The starting design is a 63-residue minibinder that lays two helices against a bacterial microcompartment domain-containing protein. All structures and outcomes described here come from model predictions, and none has been measured.

Target sequence: MDFRIIKSPSSSTKDILRRRMGGNCKTDLESADAIGLVQGKLIDMIYAADIAEKAVGVTVEDIRGTCPQHMVLLGIFGDTSSVEAALNEIKLKMKEVKAI

Starting design: SRRQVLERIAFTRRKMARVRRHGRRARAEAARRSRAAVREAKAVERRQLRFFQRMLRRARAKL

On the binder's first helix, R8 hydrogen-bonds to the backbone of target G23 and C25, and F11 rests on target K26 and T59. Binder K15 and R18 both bond to the backbone of target E53, with K15 adding a salt bridge, while V19 and H22 cover target V56.

On the second helix, F51 and F52 lie over a patch that includes target G57, V58 and T59, with F51 extending to F77 and G78. Binder Q48 bonds to target V56 and S82, R47 touches target D79, and M55 meets target S31. Binder R54 and R58 form salt bridges with target D33 and D28, respectively. Changes are always made in the binder, and each mutant is compared with the parent sequence, the best design up to that point.

R18K is predicted to be strongly deleterious. The arginine bonds to the backbone of target E53, whereas the lysine mutant cannot be placed reliably on the target. Lysine keeps the charge but is shorter and has fewer hydrogen-bond donors, which may matter in this background.

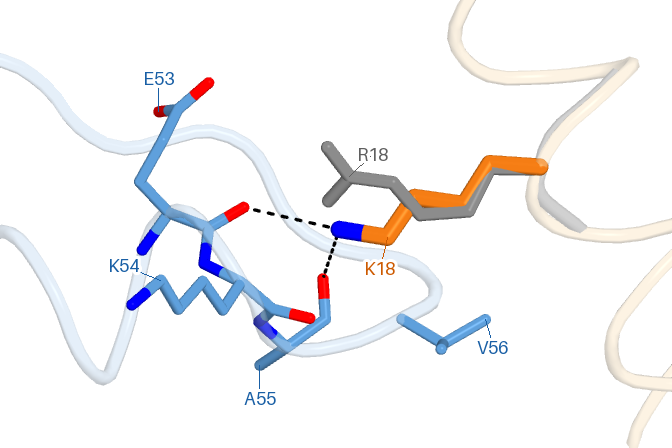
R18K near target E53, K54, A55 and V56, with the old side chain gray, the new one orange and target residues blue. Here and below, any dashes link polar atoms that lie close in one sampled model; only those that persist from model to model count as bonds in the text.

R54S+M55L+R58H is heavily disfavored by the calculation, and no dependable binding mode emerges. The changes remove the arginines paired with target D33 and D28, along with the methionine against target S31. Weaker attraction to this acidic edge is plausible, but the three effects cannot be separated.

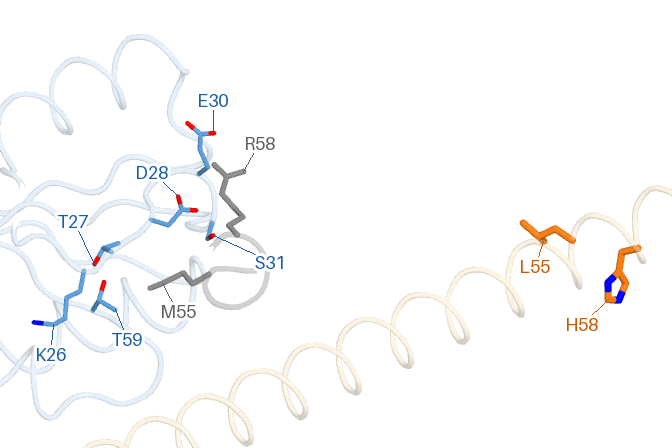
M55L and R58H, overlaid on the parent pose, near target D28, E30 and S31.

With R47I+Q48A+M55R, predicted binding is sharply reduced and the pose is uncertain. Alanine cannot reproduce the side-chain hydrogen bonding of binder Q48, isoleucine removes a positive charge beside target D79, and arginine brings one to target S31. Any of these could contribute.

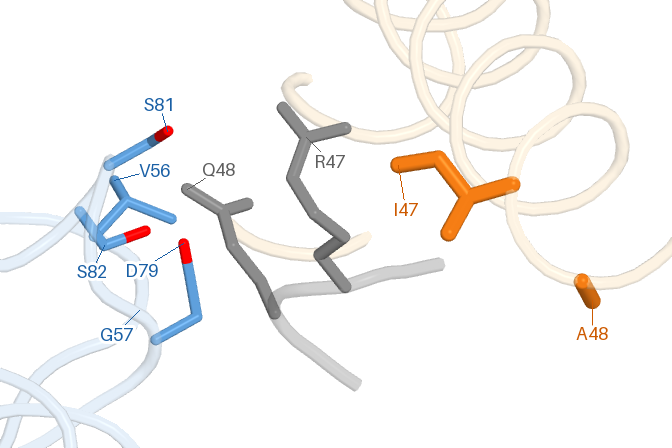
Q48A and R47I, overlaid on the parent pose, near target V56, D79 and S82.

For R8Y, predicted affinity is much higher. Tyrosine keeps the hydrogen bonds to the backbone of target G23 and C25, and it lies against C25 as well as K26. The ring probably gives this loop a broader surface to rest on, while removing a positive charge beside the target lysine. This mutant becomes the parent sequence.

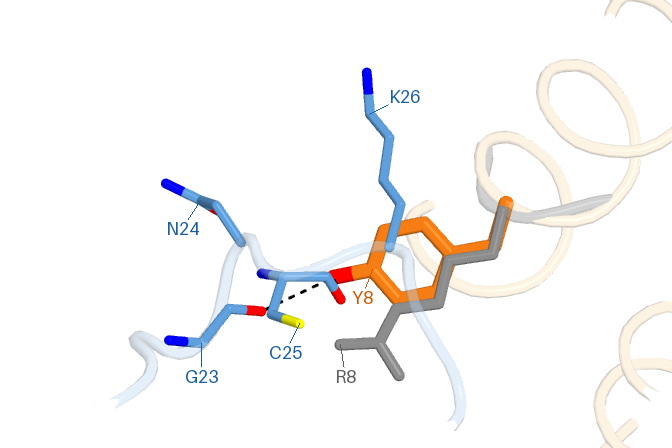
R8Y beside target G23, N24, C25 and K26.

The predicted effect of F51Y+F52R+R58Y is strongly negative, leaving no well-defined complex. The two phenylalanines cover the largely uncharged patch around target G57, T59 and F77, where an added hydroxyl and a charge may be costly to bury. The salt bridge to target D28 is given up at the same time.

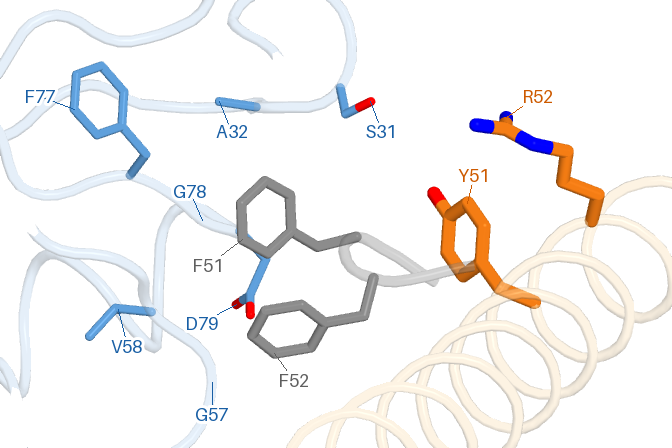
F51Y and F52R, overlaid on the parent pose, near target G57, V58 and F77.

Y8R+R18K+R60Q is strongly disfavored by the calculation. Binder R8 loses the ring's contact with target C25, and binder K15 loses its bond to the backbone of target E53. Binder K18 bonds to the backbone of target E53, K54 and A55, and position 60 has no lasting contact with either side chain. Reversing the tyrosine gain may account for part of the drop.

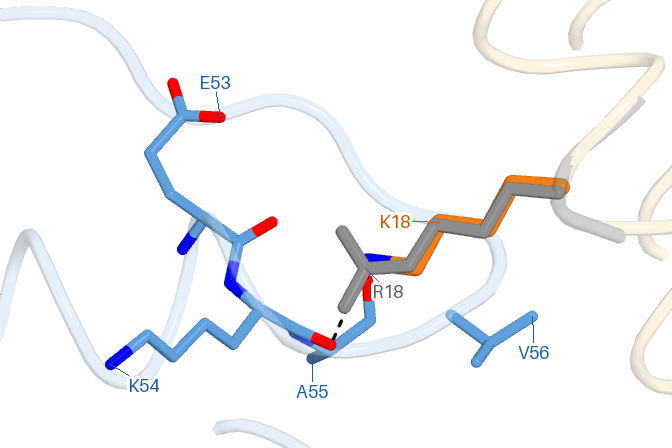
R18K beside target E53, K54, A55 and V56.

Predicted affinity is far lower for R18I+F51M+R58V, whose placement is unreliable. Isoleucine has no side-chain donor for the backbone of target E53 and K54, methionine lacks the flat ring that meets target F77, and valine cannot pair with target D28. No single change can be blamed.

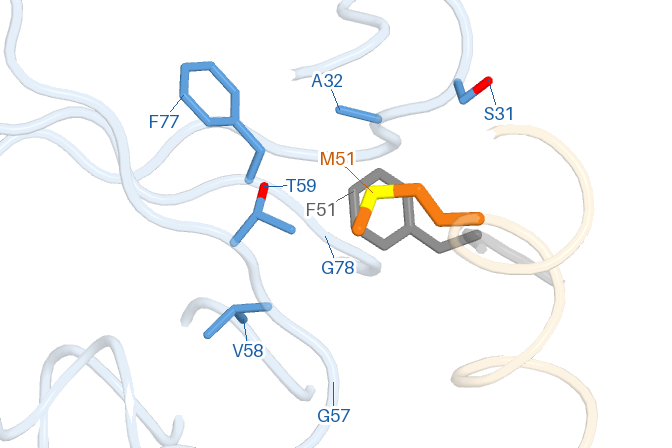
F51M near target S31, A32, T59, F77 and G78.

Q48M+F51L+M55A is predicted to be highly deleterious, with no settled pose. Methionine is a poor substitute for the amide that bonds to target S82. The smaller leucine and alanine probably leave the surface around target S31 and T59 less well covered.

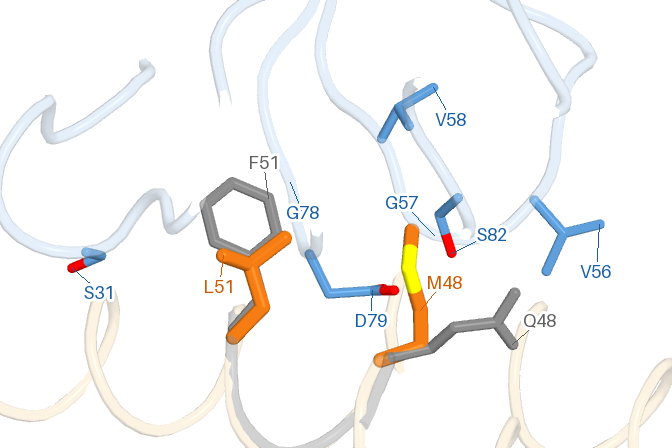
F51L and Q48M, overlaid on the parent pose, near target S31, G57 and S82.

Q4T+F11M+R18L greatly reduces predicted binding, and the model cannot dock the mutant with confidence. Binder Q4 only grazes target G23 and N24. The more likely causes are loss of the ring over target K26 and T59, or loss of the donors for the backbone of target E53 and K54.

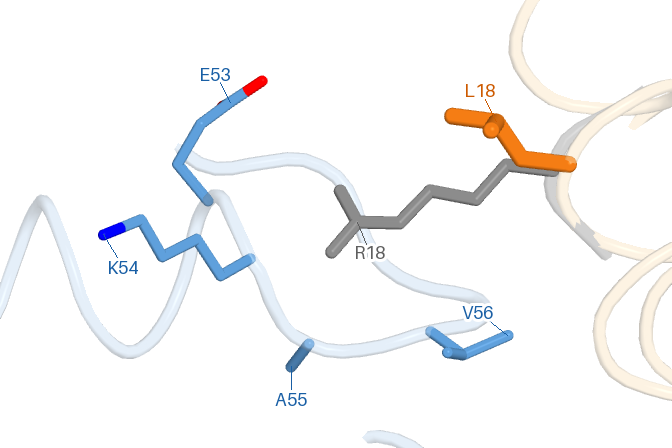
R18L, overlaid on the parent pose, near target E53 and K54.

The calculation strongly disfavors Y8Q+R47H+R54M and gives no trustworthy pose. The mutant gives up the ring against target C25 and K26, the arginine beside target D79 and the salt bridge to target D33. The penalty could arise on either helix or both.

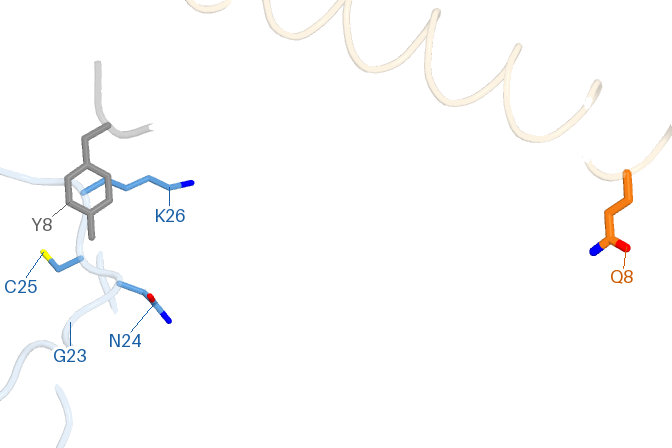
Y8Q, overlaid on the parent pose, near target G23, C25 and K26.

R27I has a large negative predicted effect. Binder R27 makes no persistent contact with the target, yet the mutant's position becomes uncertain. The contacts do not explain this, although a hydrophobic, beta-branched residue could disturb the binder's own helix.

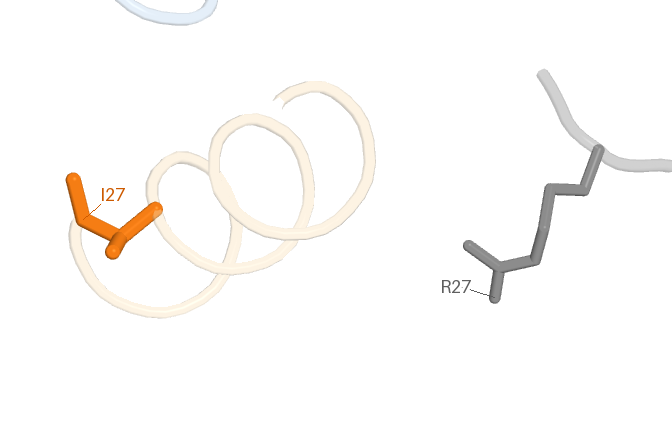
R27I, overlaid on the parent pose, with no target residue close enough to draw.

For Y8R+F11Y+R18K, predicted binding is greatly reduced. Binder Y11 keeps the phenylalanine's contacts with target K26 and T59, and K18 bonds to the backbone of target E53, K54 and A55. Binder R8 still touches target K26 but makes neither of the tyrosine's backbone hydrogen bonds, so a looser hold on that loop may contribute.

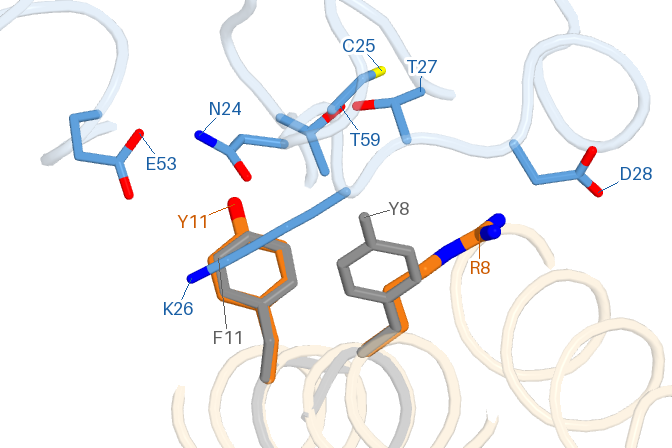
Y8R and F11Y near target C25, K26 and T59.

R33E is predicted to be strongly deleterious. Neither side chain engages the target steadily, and binder Q4 even gains a bond to the backbone of target G23, so the contacts offer no explanation. The charge reversal might weaken long-range attraction to the acidic site or alter the binder's shape.

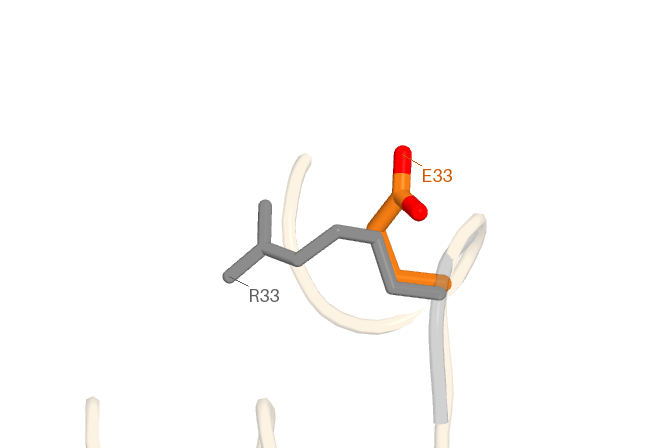
R33E, with no target residue close enough to draw.

Predicted affinity falls steeply with K15E+R18K+H22Y, and no reliable complex forms in the model. Glutamate replaces the lysine that pairs with target E53, so repulsion is a likely factor. The accompanying changes near the backbone of target K54 and against target V56 may also contribute.

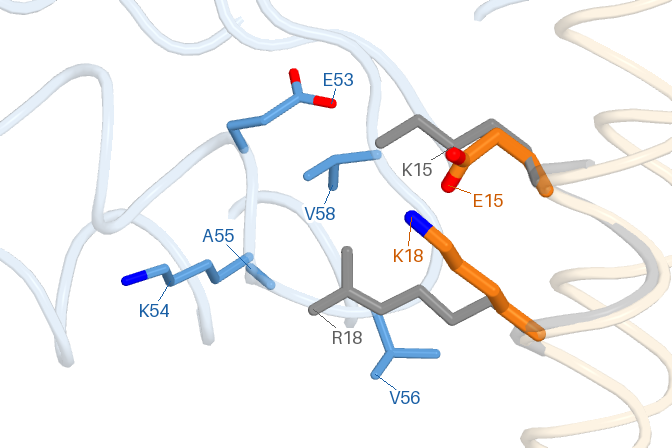
K15E and R18K, overlaid on the parent pose, near target E53, K54 and V56.

F51L alone is heavily disfavored by the calculation and leaves the pose unresolved. The phenylalanine spans target S31, A32, T59, F77 and G78. Leucine is also hydrophobic, so the result suggests that this patch needs the ring's size and flat shape.

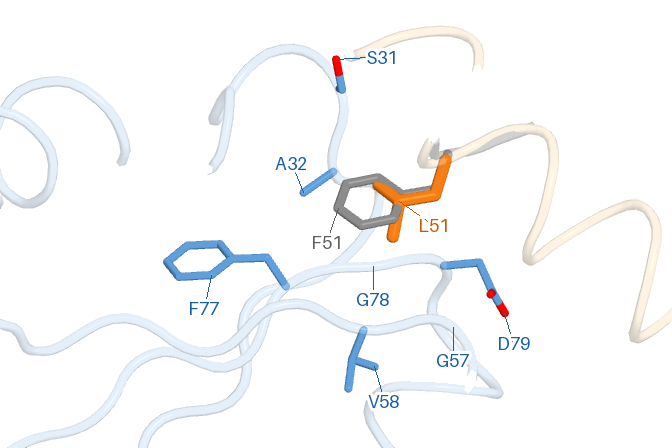
F51L, overlaid on the parent pose, near target S31, A32, F77 and G78.

With Q48Y, the predicted effect is strongly negative and the binding mode is uncertain. Glutamine fits against target V56 and G57 while bonding to target S82. A rigid, bulky ring probably cannot meet both requirements in that space.

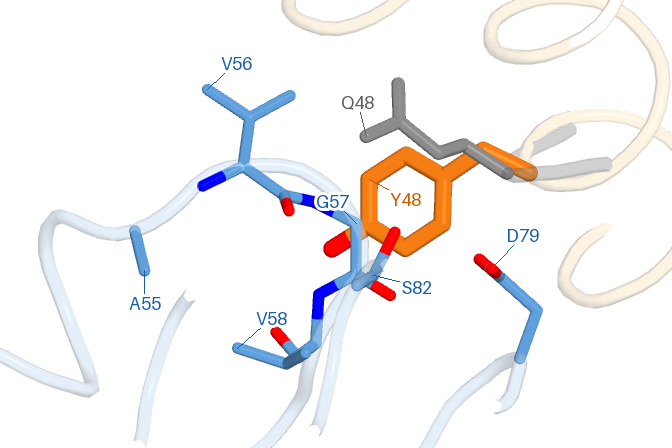
Q48Y, overlaid on the parent pose, near target V56, G57 and S82.

R58T is predicted to be roughly neutral. Threonine trades the salt bridge with target D28 for a hydrogen bond and no longer reaches target E30. Binder M55 gains contact with target T27, while binder Q48 loses contact with target V56. A short polar group appears sufficient here, but the parent sequence is retained.

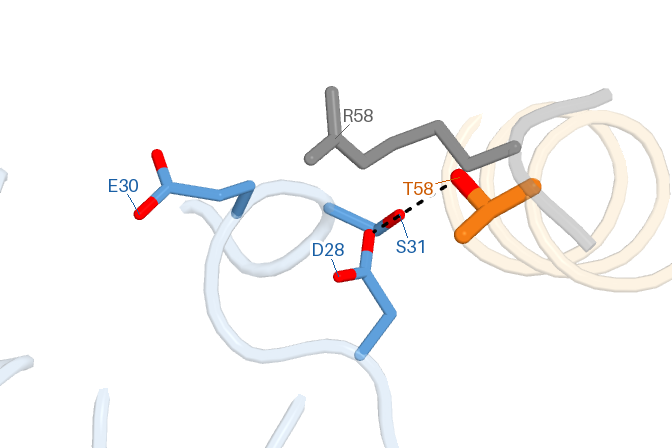
R58T beside target D28, E30 and S31.

Predicted binding is much reduced for F11Y+F51G+M55P, which has no credible pose. Glycine removes the ring over target F77 and G78, and proline probably distorts the helix where it meets target S31. The part played by the tyrosine at binder position 11 is not isolated.

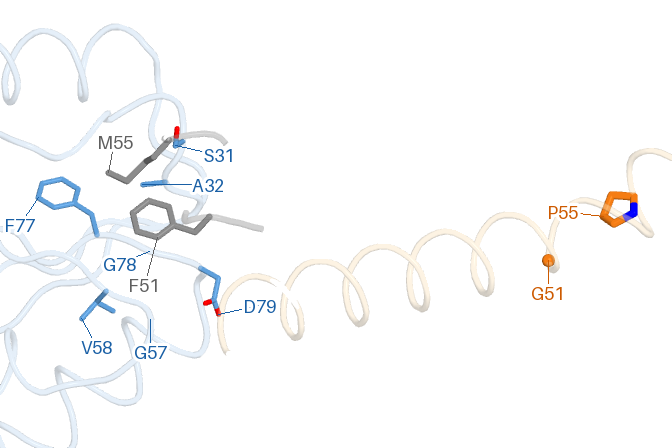
F51G and M55P, overlaid on the parent pose, near target S31, F77 and G78.

Y8R+R18K+R35P is predicted to be beneficial, and this mutant becomes the parent sequence. Binder R8 bonds to the backbone of target C25 but not G23, and K18 adds target A55 to the backbone bonds with E53 and K54. Binder M55 gains target T27, while K15 loses its bond to the backbone of target E53. Binder position 35 has no stable target contact before or after.

The mutant differs from the disfavored R18K single mutant only by R35P, so the proline makes the difference in that background. The contacts do not show how, but it may adjust the second helix and hence how the binder presents its interface.

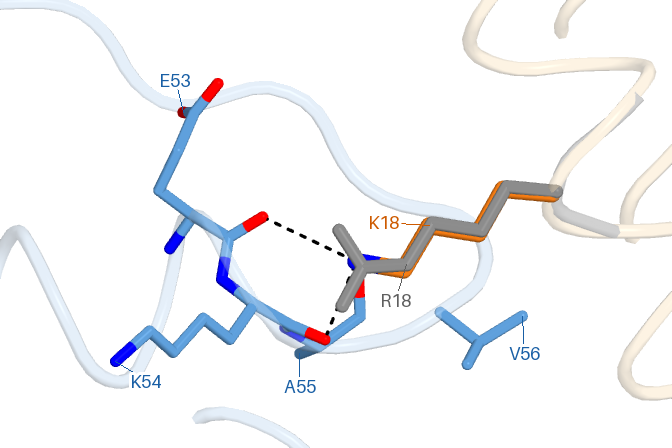
R18K beside target E53, K54, A55 and V56.

The best design overall is thus the starting sequence with R18K+R35P, position 8 having returned to arginine. Its predicted binding is greatly improved over the start, and its interface is modelled with confidence.

Final design: SRRQVLERIAFTRRKMAKVRRHGRRARAEAARRSPAAVREAKAVERRQLRFFQRMLRRARAKL

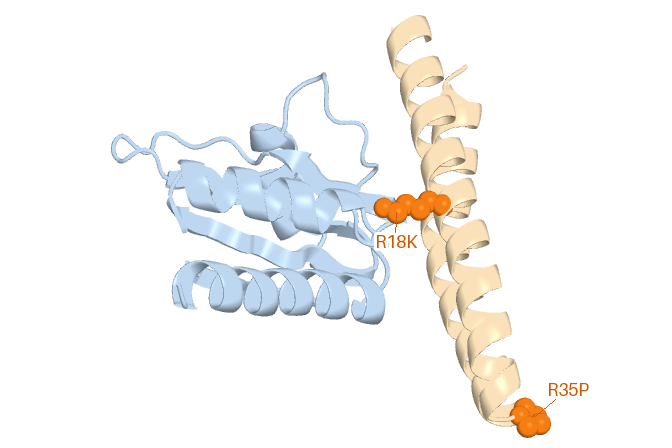
The final complex, with the target pale blue, the binder pale orange and side chains that differ from the start as orange spheres.

For this target, the predictions favor an aromatic center with polar contacts around it. Binder position 51 has the clearest requirement, a phenylalanine over target F77 and G78, and position 48 favors glutamine over tyrosine beside target S82. Binder F11, F52 and M55 complete the nonpolar surface, and K15 and R54 pair with target E53 and D33, although these five are changed only in combinations.

Binder position 8 suits a long side chain that bonds to the backbone around target C25. Tyrosine is favored over arginine in the starting background and is untested alongside P35. Position 18 appears to need a donor for the backbone of target E53 and K54, with lysine favored only in the mutant that also carries P35. Position 58 accepts arginine or threonine against target D28.

The predictions argue against shrinking binder F51, placing a bulky ring at position 48 or setting an acid opposite target E53. Positions away from the interface also call for care, since R27I and R33E are both strongly disfavored despite having no steady contact with the target.